Design review: a minibinder against FKBP13

The target is the chloroplast peptidyl-prolyl cis-trans isomerase FKBP13 from Arabidopsis thaliana.

Target sequence: ETTSCEFSVSPSGLAFCDKVVGYGPEAVKGQLIKAHYVGKLENGKVFDSSYNRGKPLTFRIGVGEVIKGWDQGILGSDGIPPMLTGGKRTLRIPPELAYGDRGAGCKGGSCLIPPASVLLFDIEYIGKA

Starting binder sequence: MSEEAQLRIIRAYAAIAAAIPVAMIRRVNARGGASRAERYRVYDQAEELGDRAFEYLEPRFHGKEYREEIEEHRMKMLMMLARLAR

Predicted structure:
Amino acid sequence: ETTSCEFSVSPSGLAFCDKVVGYGPEAVKGQLIKAHYVGKLENGKVFDSSYNRGKPLTFRIGVGEVIKGWDQGILGSDGIPPMLTGGKRTLRIPPELAYGDRGAGCKGGSCLIPPASVLLFDIEYIGKA
Amino acid sequence: MSEEAQLRIIRAYAAIAAAIPVAMIRRVNARGGASRAERYRVYDQAEELGDRAFEYLEPRFHGKEYREEIEEHRMKMLMMLARLAR
Repeated sequence: ETTSCEFSVSPSGLAFCDKVVGYGPEAVKGQLIKAHYVGKLENGKVFDSSYNRGKPLTFRIGVGEVIKGWDQGILGSDGIPPMLTGGKRTLRIPPELAYGDRGAGCKGGSCLIPPASVLLFDIEYIGKA
Repeated sequence: MSEEAQLRIIRAYAAIAAAIPVAMIRRVNARGGASRAERYRVYDQAEELGDRAFEYLEPRFHGKEYREEIEEHRMKMLMMLARLAR
């Protein structure tokens, strides 16, 4: 029986799939944490990857430093359990929990994240910073 | 100047560069009377200002590690701005 790659959809529309359930403590709101990630548009185009930079991203979880889908998808929310240290989870994030109708990184009519994009993020929760 | 010192400068600049757009969005949101069109104009201006600040920084530092550091901070800024935009 595998538990990875089948998405569970929460009431907010945020969906997740755990590829690896972690072994360590869960993320706690306000903690400075490290996570690796790959961000993709729904068509599979990668728009950002911490692996390409050789180090995880450091940020405070649950306080609005990252998009809503990350805060909800890593800390947990209705229908989504919190990630544990060492866990690997894919989040499917509707635009209202990501970059919305405006998109992001727009220059000359072309956007890194187009308006109304559903995003896929592969998240590896490394642990407390 | 050492690589470590240059990375510290990049991090300090990036924090300031992101803080200004964040403050712009927070201020317009806090007014309470700003129209949706006015808020959207400020959100666009804030993102543009941040992008220009990172574009200014980028050519001052030569090397893969500096480019990667700048890219990381720009992506963090875009996430923060998206969170604040209504």

All structures and effects reported here come from computational prediction of the interface, not from measurement.

Round 1 makes the swaps E71Q, R74E, L78N and M79V in the binder's third helix. The prediction is strongly affinity-reducing, with no reliable pose. Binder Met79 had nestled against target Val66, Ile67, Trp70 and Phe121. Valine may be too short for this hydrophobic pocket, though the four swaps cannot be separated.

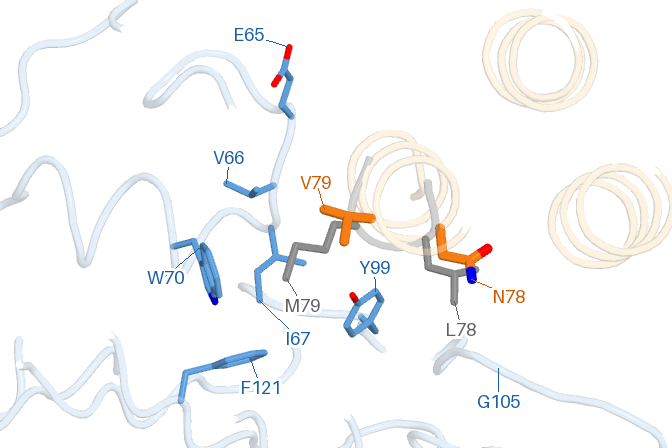
M79V and L78N, old side chains in gray and new in orange, with target residues including Val66, Trp70 and Tyr99 in blue. These views use one predicted model apiece and draw its polar contacts as dashes; the text goes by what most predictions agree on, which may be fewer bonds.

Round 2 tries R74Y, which seems to hurt predicted binding. Binder Arg74 only grazed target Gly105, whereas tyrosine hydrogen-bonds to target Lys107. However, binder Tyr40, Tyr43 and Asp44 all lose contacts with target Arg102, which may outweigh the new bond.

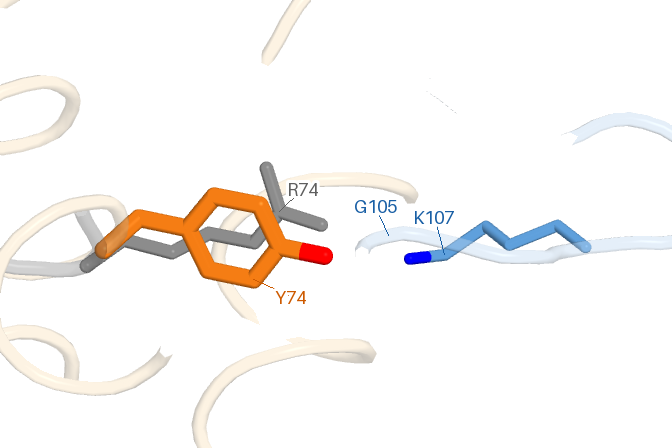
R74Y beside target Gly105 and Lys107.

In round 3, the K76W variant shows reduced binding in the model. Binder Lys76, in helix 3, lay against target Leu57 and hydrogen-bonded to the Thr58 backbone. Tryptophan gives up both to rest on target Glu65, apparently a poor exchange.

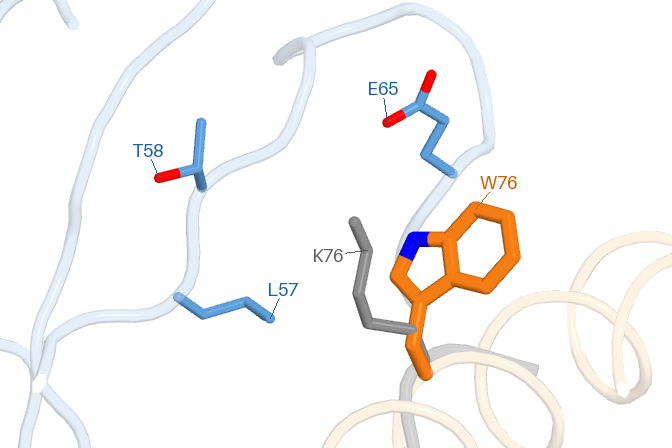
K76W with target Leu57, Thr58 and Glu65.

In round 4, the E47T variant roughly keeps its predicted affinity and is not adopted. Binder Glu47, in helix 2, formed a salt bridge with target Arg102 and a hydrogen bond to the Gly105 backbone. Threonine hardly reaches Arg102, so these links seem dispensable or offset by new packing elsewhere.

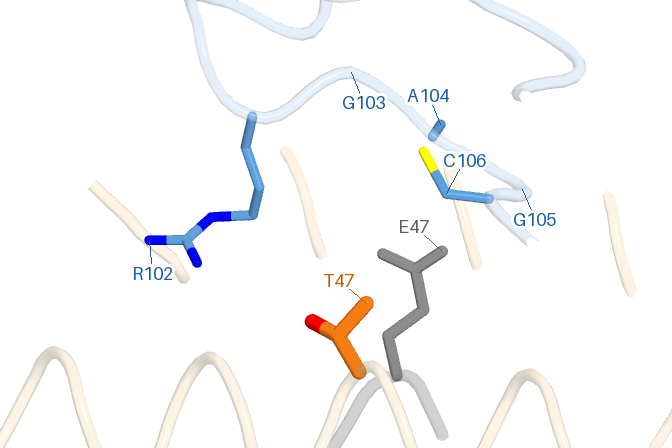
E47T along target Arg102 to Cys106.

Following E68Q, E69Y, K76I and M79N in round 5, the binder is expected to bind far less tightly. The model finds no dependable placement. Polar asparagine should suit the target's hydrophobic pocket poorly, but the swaps also remove the side chains that bonded to target Lys55 and Thr58.

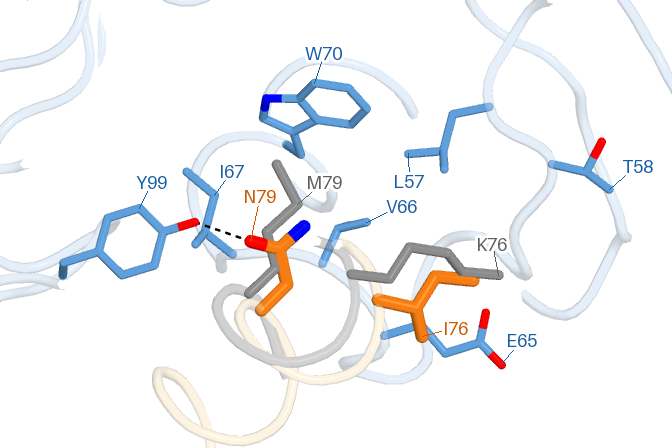
M79N and K76I near target Leu57, Thr58, Val66 and Trp70.

Round 6 combines D44Q, E68Q, E69D and M79V, and is computed to be sharply affinity-reducing. Again no trustworthy pose emerges. The binder's pocket residue is shortened as in round 1, while its Asp44 loses the charge that paired with target Arg102. Either could contribute.

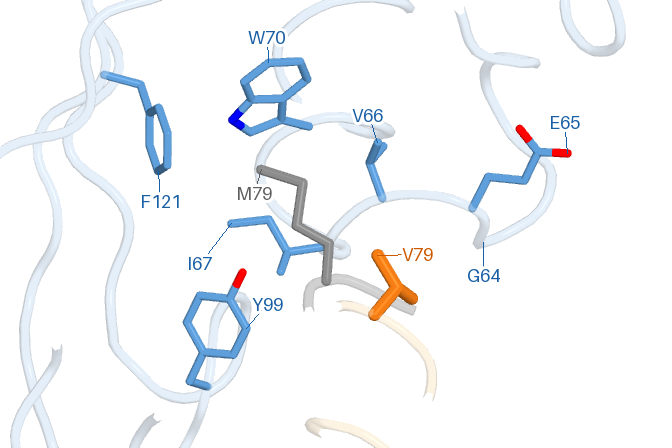
M79V among target Val66, Ile67, Trp70 and Phe121.

Round 7 brings E68W, E71D, M75K and M79W, which seem to hurt modelled binding badly and leave the pose uncertain. Tryptophan may overfill the pocket, and lysine puts a charge where binder Met75 lay against target Leu112 and Asp48.

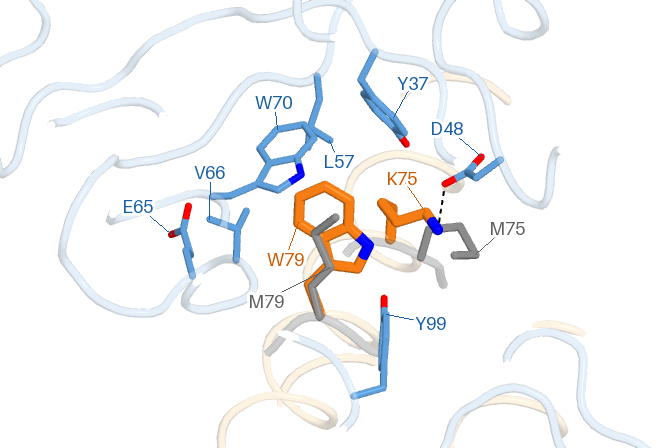
M79W and M75K with target Tyr37, Asp48, Val66 and Trp70.

In round 8, the variant with Y40N, H73Q, M79L and L81M shows greatly reduced predicted binding and no settled pose. Binder His73 and Leu81 had no lasting target contacts, so suspicion falls on removing Tyr40 from target Arg102 and on replacing flexible methionine with branched leucine in the pocket.

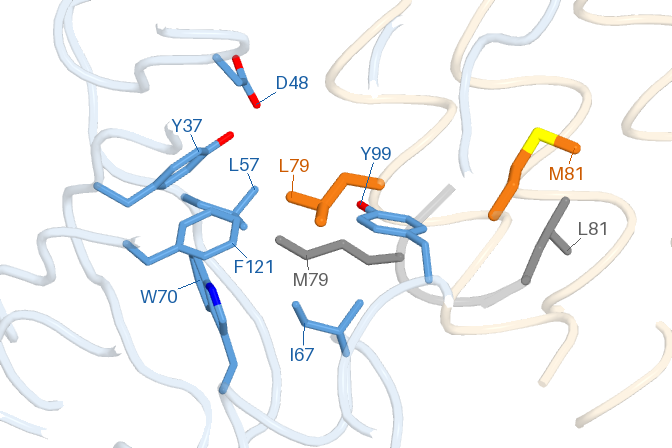
M79L and L81M with target Ile67, Trp70, Tyr99 and Phe121.

In round 9, the variant with A14V, N29D, H73Q and R83N loses much of its computed affinity. Only position 83, at the end of helix 3, steadily touches the target. Asparagine still contacts target Gly64 and Lys68, but lacks arginine's salt bridge to target Asp71 and its bond to the Val66 backbone. The other swaps could matter indirectly, through the binder's fold.

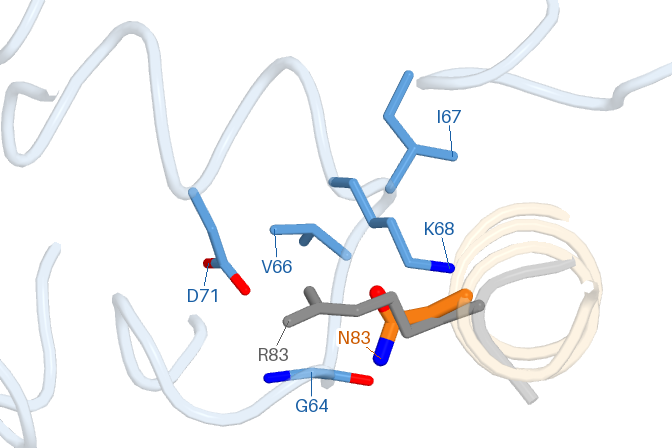
R83N beside target Gly64, Val66, Lys68 and Asp71.

Following M80R in round 10, the binder is predicted to bind more tightly, and it replaces the starting design as the current lead. Binder Met80, in helix 3, rested on target Glu65, while arginine only brushes Gly64 and Glu65. A positive charge may suit that acidic neighbor, although no salt bridge appears. Elsewhere, binder Tyr40 gains packing and a hydrogen bond with target Asp101.

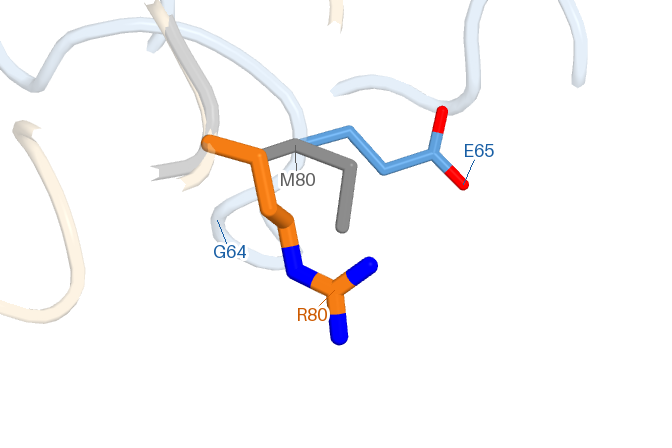
M80R next to target Gly64 and Glu65.

Round 11 introduces R36K, E68Y, E71D and R83K, a set predicted to be strongly affinity-reducing. No convincing complex forms. Binder Arg36 and Arg83 had paired with target Asp101 and Asp71, respectively. Lysine keeps their charge but not their reach or hydrogen-bond geometry, which is one possible cause among several.

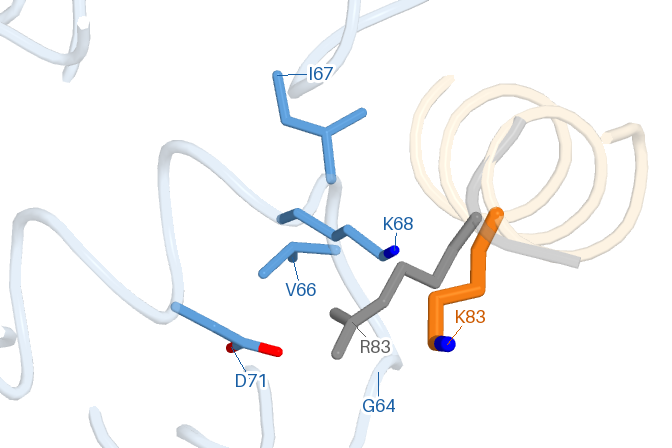
R83K with target Gly64, Val66, Lys68 and Asp71.

Round 12 tests E72Y, M75R, L78D and R80Y, which appear to damage predicted binding severely. The pose is unreliable. Binder Glu72 had formed salt bridges with target Arg53 and Lys55, which tyrosine cannot do, and the new charges at 75 and 78 may be costly near target Leu112 and Tyr99.

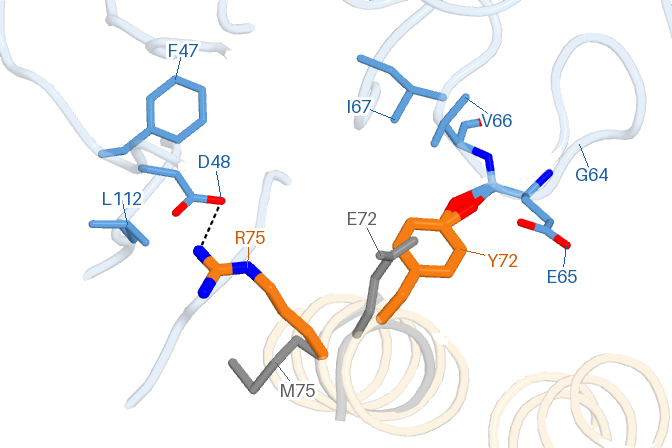
E72Y and M75R, with the old binder laid onto the new pose, near target Phe47, Asp48, Glu65 and Leu112.

In round 13, the variant with R36N, Y40Q, L78V and R83E shows much weaker modelled binding. Binder Glu83 pairs with target Lys68 and Gln40 bonds to target Arg102, while Val78 stays peripheral. The links to target Asp71 and Asp101 disappear, however, and the new contacts apparently fail to compensate.

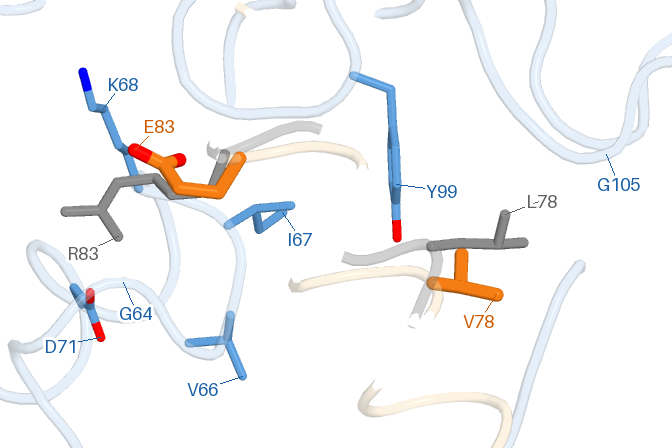
R83E and L78V with target Lys68, Asp71 and Tyr99.

In round 14, the variant with A12R, E68D, R83S and A85Y gains predicted affinity and becomes the current lead. In the binder's terminal loop, Tyr85 lies against and hydrogen-bonds to target Arg102, which alanine scarcely reached. Binder Ser83 bonds to the backbone of target Gly64, Asp68 stays on target Arg53, and Arg12 makes no steady contact. Tyr85 is a plausible contributor but is not tested alone. Serine also forgoes the bridge to target Asp71, so that loss by itself may not explain round 9.

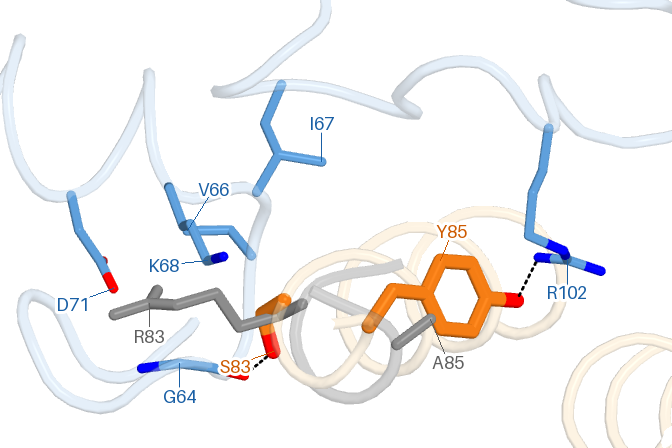
R83S and A85Y with target Gly64, Lys68, Asp71 and Arg102.

Round 15 makes E71Q, which is computed to be about affinity-neutral and is not kept. Binder Glu71 sat close to the like-charged target Asp48. Glutamine removes that pairing and just skims target Phe47, Asp48 and Arg53, suggesting the repulsion costs little.

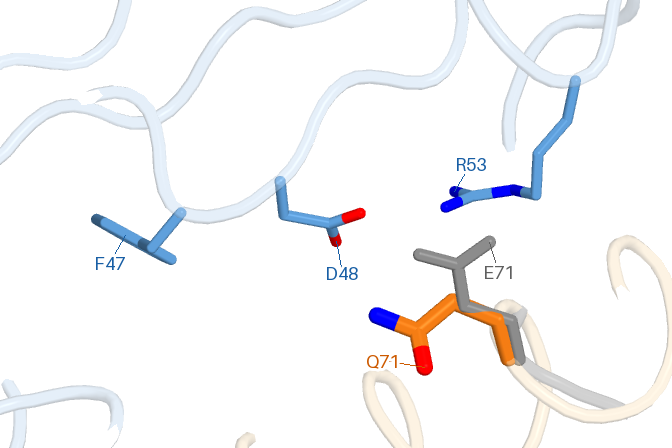
E71Q near target Phe47, Asp48 and Arg53.

Round 16 applies Y43D, E69D, M75I and L78E, which seem to hurt predicted binding greatly. Binder Asp43 and Asp69 retain contact with target Arg102 and Lys55, respectively. Ile75 loses methionine's packing against target Asp48 and Leu112, and Glu78 brings a charge near target Tyr99. Both may contribute, as may the broken bridge between binder Arg36 and target Asp101.

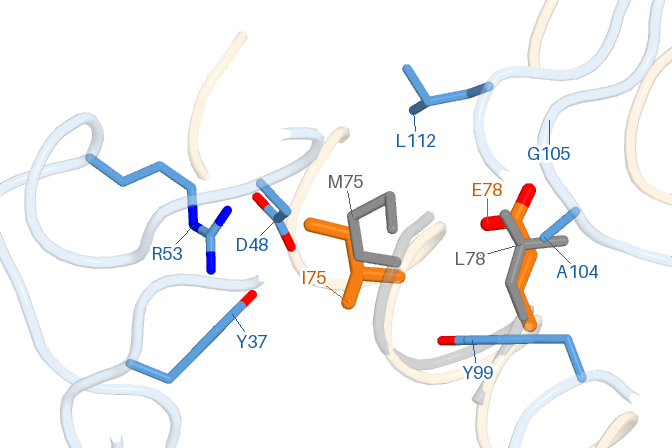
M75I and L78E with target Asp48, Tyr99 and Leu112.

In round 17, the L78Y variant shows essentially unchanged binding in the model, so the current lead stands. Binder Leu78 only grazed target Tyr99, while the larger ring settles on target Ala104 and Gly105. Binder Tyr85 loses its hydrogen bond to target Arg102, perhaps cancelling the benefit.

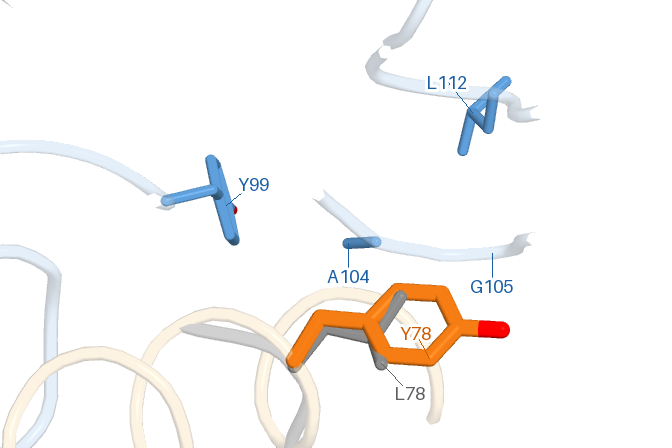
L78Y beside target Tyr99, Ala104 and Gly105.

In round 18, the variant with E3I, E48R, D51M and R74Y gains slightly in predicted affinity and becomes the current lead. Binder Met51, in helix 2, rests on target Gly105, where aspartate had no steady contact. Positions 3 and 48 stay off the interface, and binder Glu71 gains a bridge to target Arg53. Tyr74, unfavorable alone in round 2, now merely brushes target Gly105 and the Arg102 contacts survive, so its effect may depend on context.

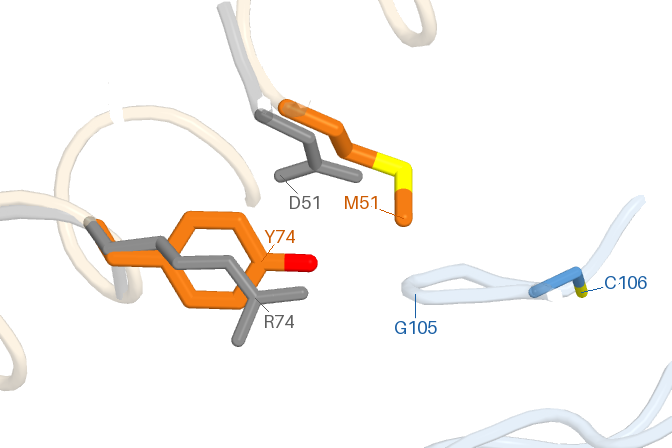
D51M and R74Y near target Gly105 and Cys106.

This design is the best overall and is predicted to bind far better than the start. It carries E3I, A12R, E48R, D51M, E68D, R74Y, M80R, R83S and A85Y.

Final binder sequence: MSIEAQLRIIRRYAAIAAAIPVAMIRRVNARGGASRAERYRVYDQAERLGMRAFEYLEPRFHGKEYRDEIEEHYMKMLMRLASLYR

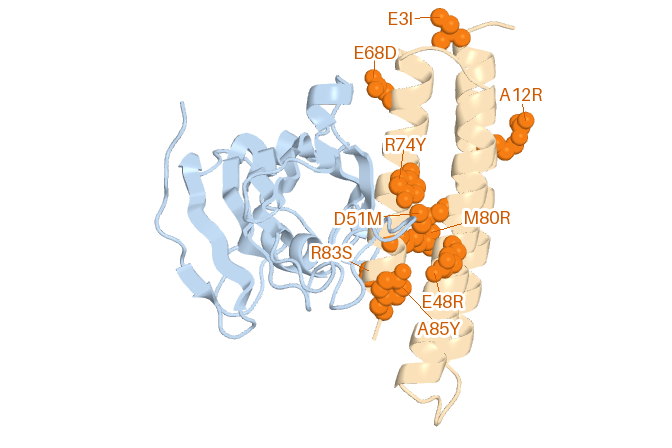
The whole final complex, target in pale blue and binder in pale orange, with side chains that differ from the start as orange spheres.

The predictions favor a third helix with flexible hydrophobic side chains at its center: Met79 against target Val66, Ile67 and Trp70, and Met75 against target Phe47, Asp48 and Leu112. Every replacement of either fares far worse, though always alongside other swaps. Around them, the favored binder keeps acidic Glu72 for target Lys55 and slender Lys76 for target Leu57 and Thr58. Arg80, beside target Glu65, is the only improvement isolated by a single swap. Binder position 83 can hold arginine or, at least in the company of Tyr85, serine.

The predictions also favor a grip on the target loop from Asp101 to Lys107. Binder Arg36 and Tyr40 engage target Asp101, while aromatic Tyr40, Tyr43 and Tyr85 and acidic Asp44 surround target Arg102. Binder positions 47, 71 and 78 tolerate some change. The changes to avoid are branched, polar or bulky replacements for the two central methionines, tryptophan at 76, and swaps that win one local contact while broadly loosening the hold on that loop.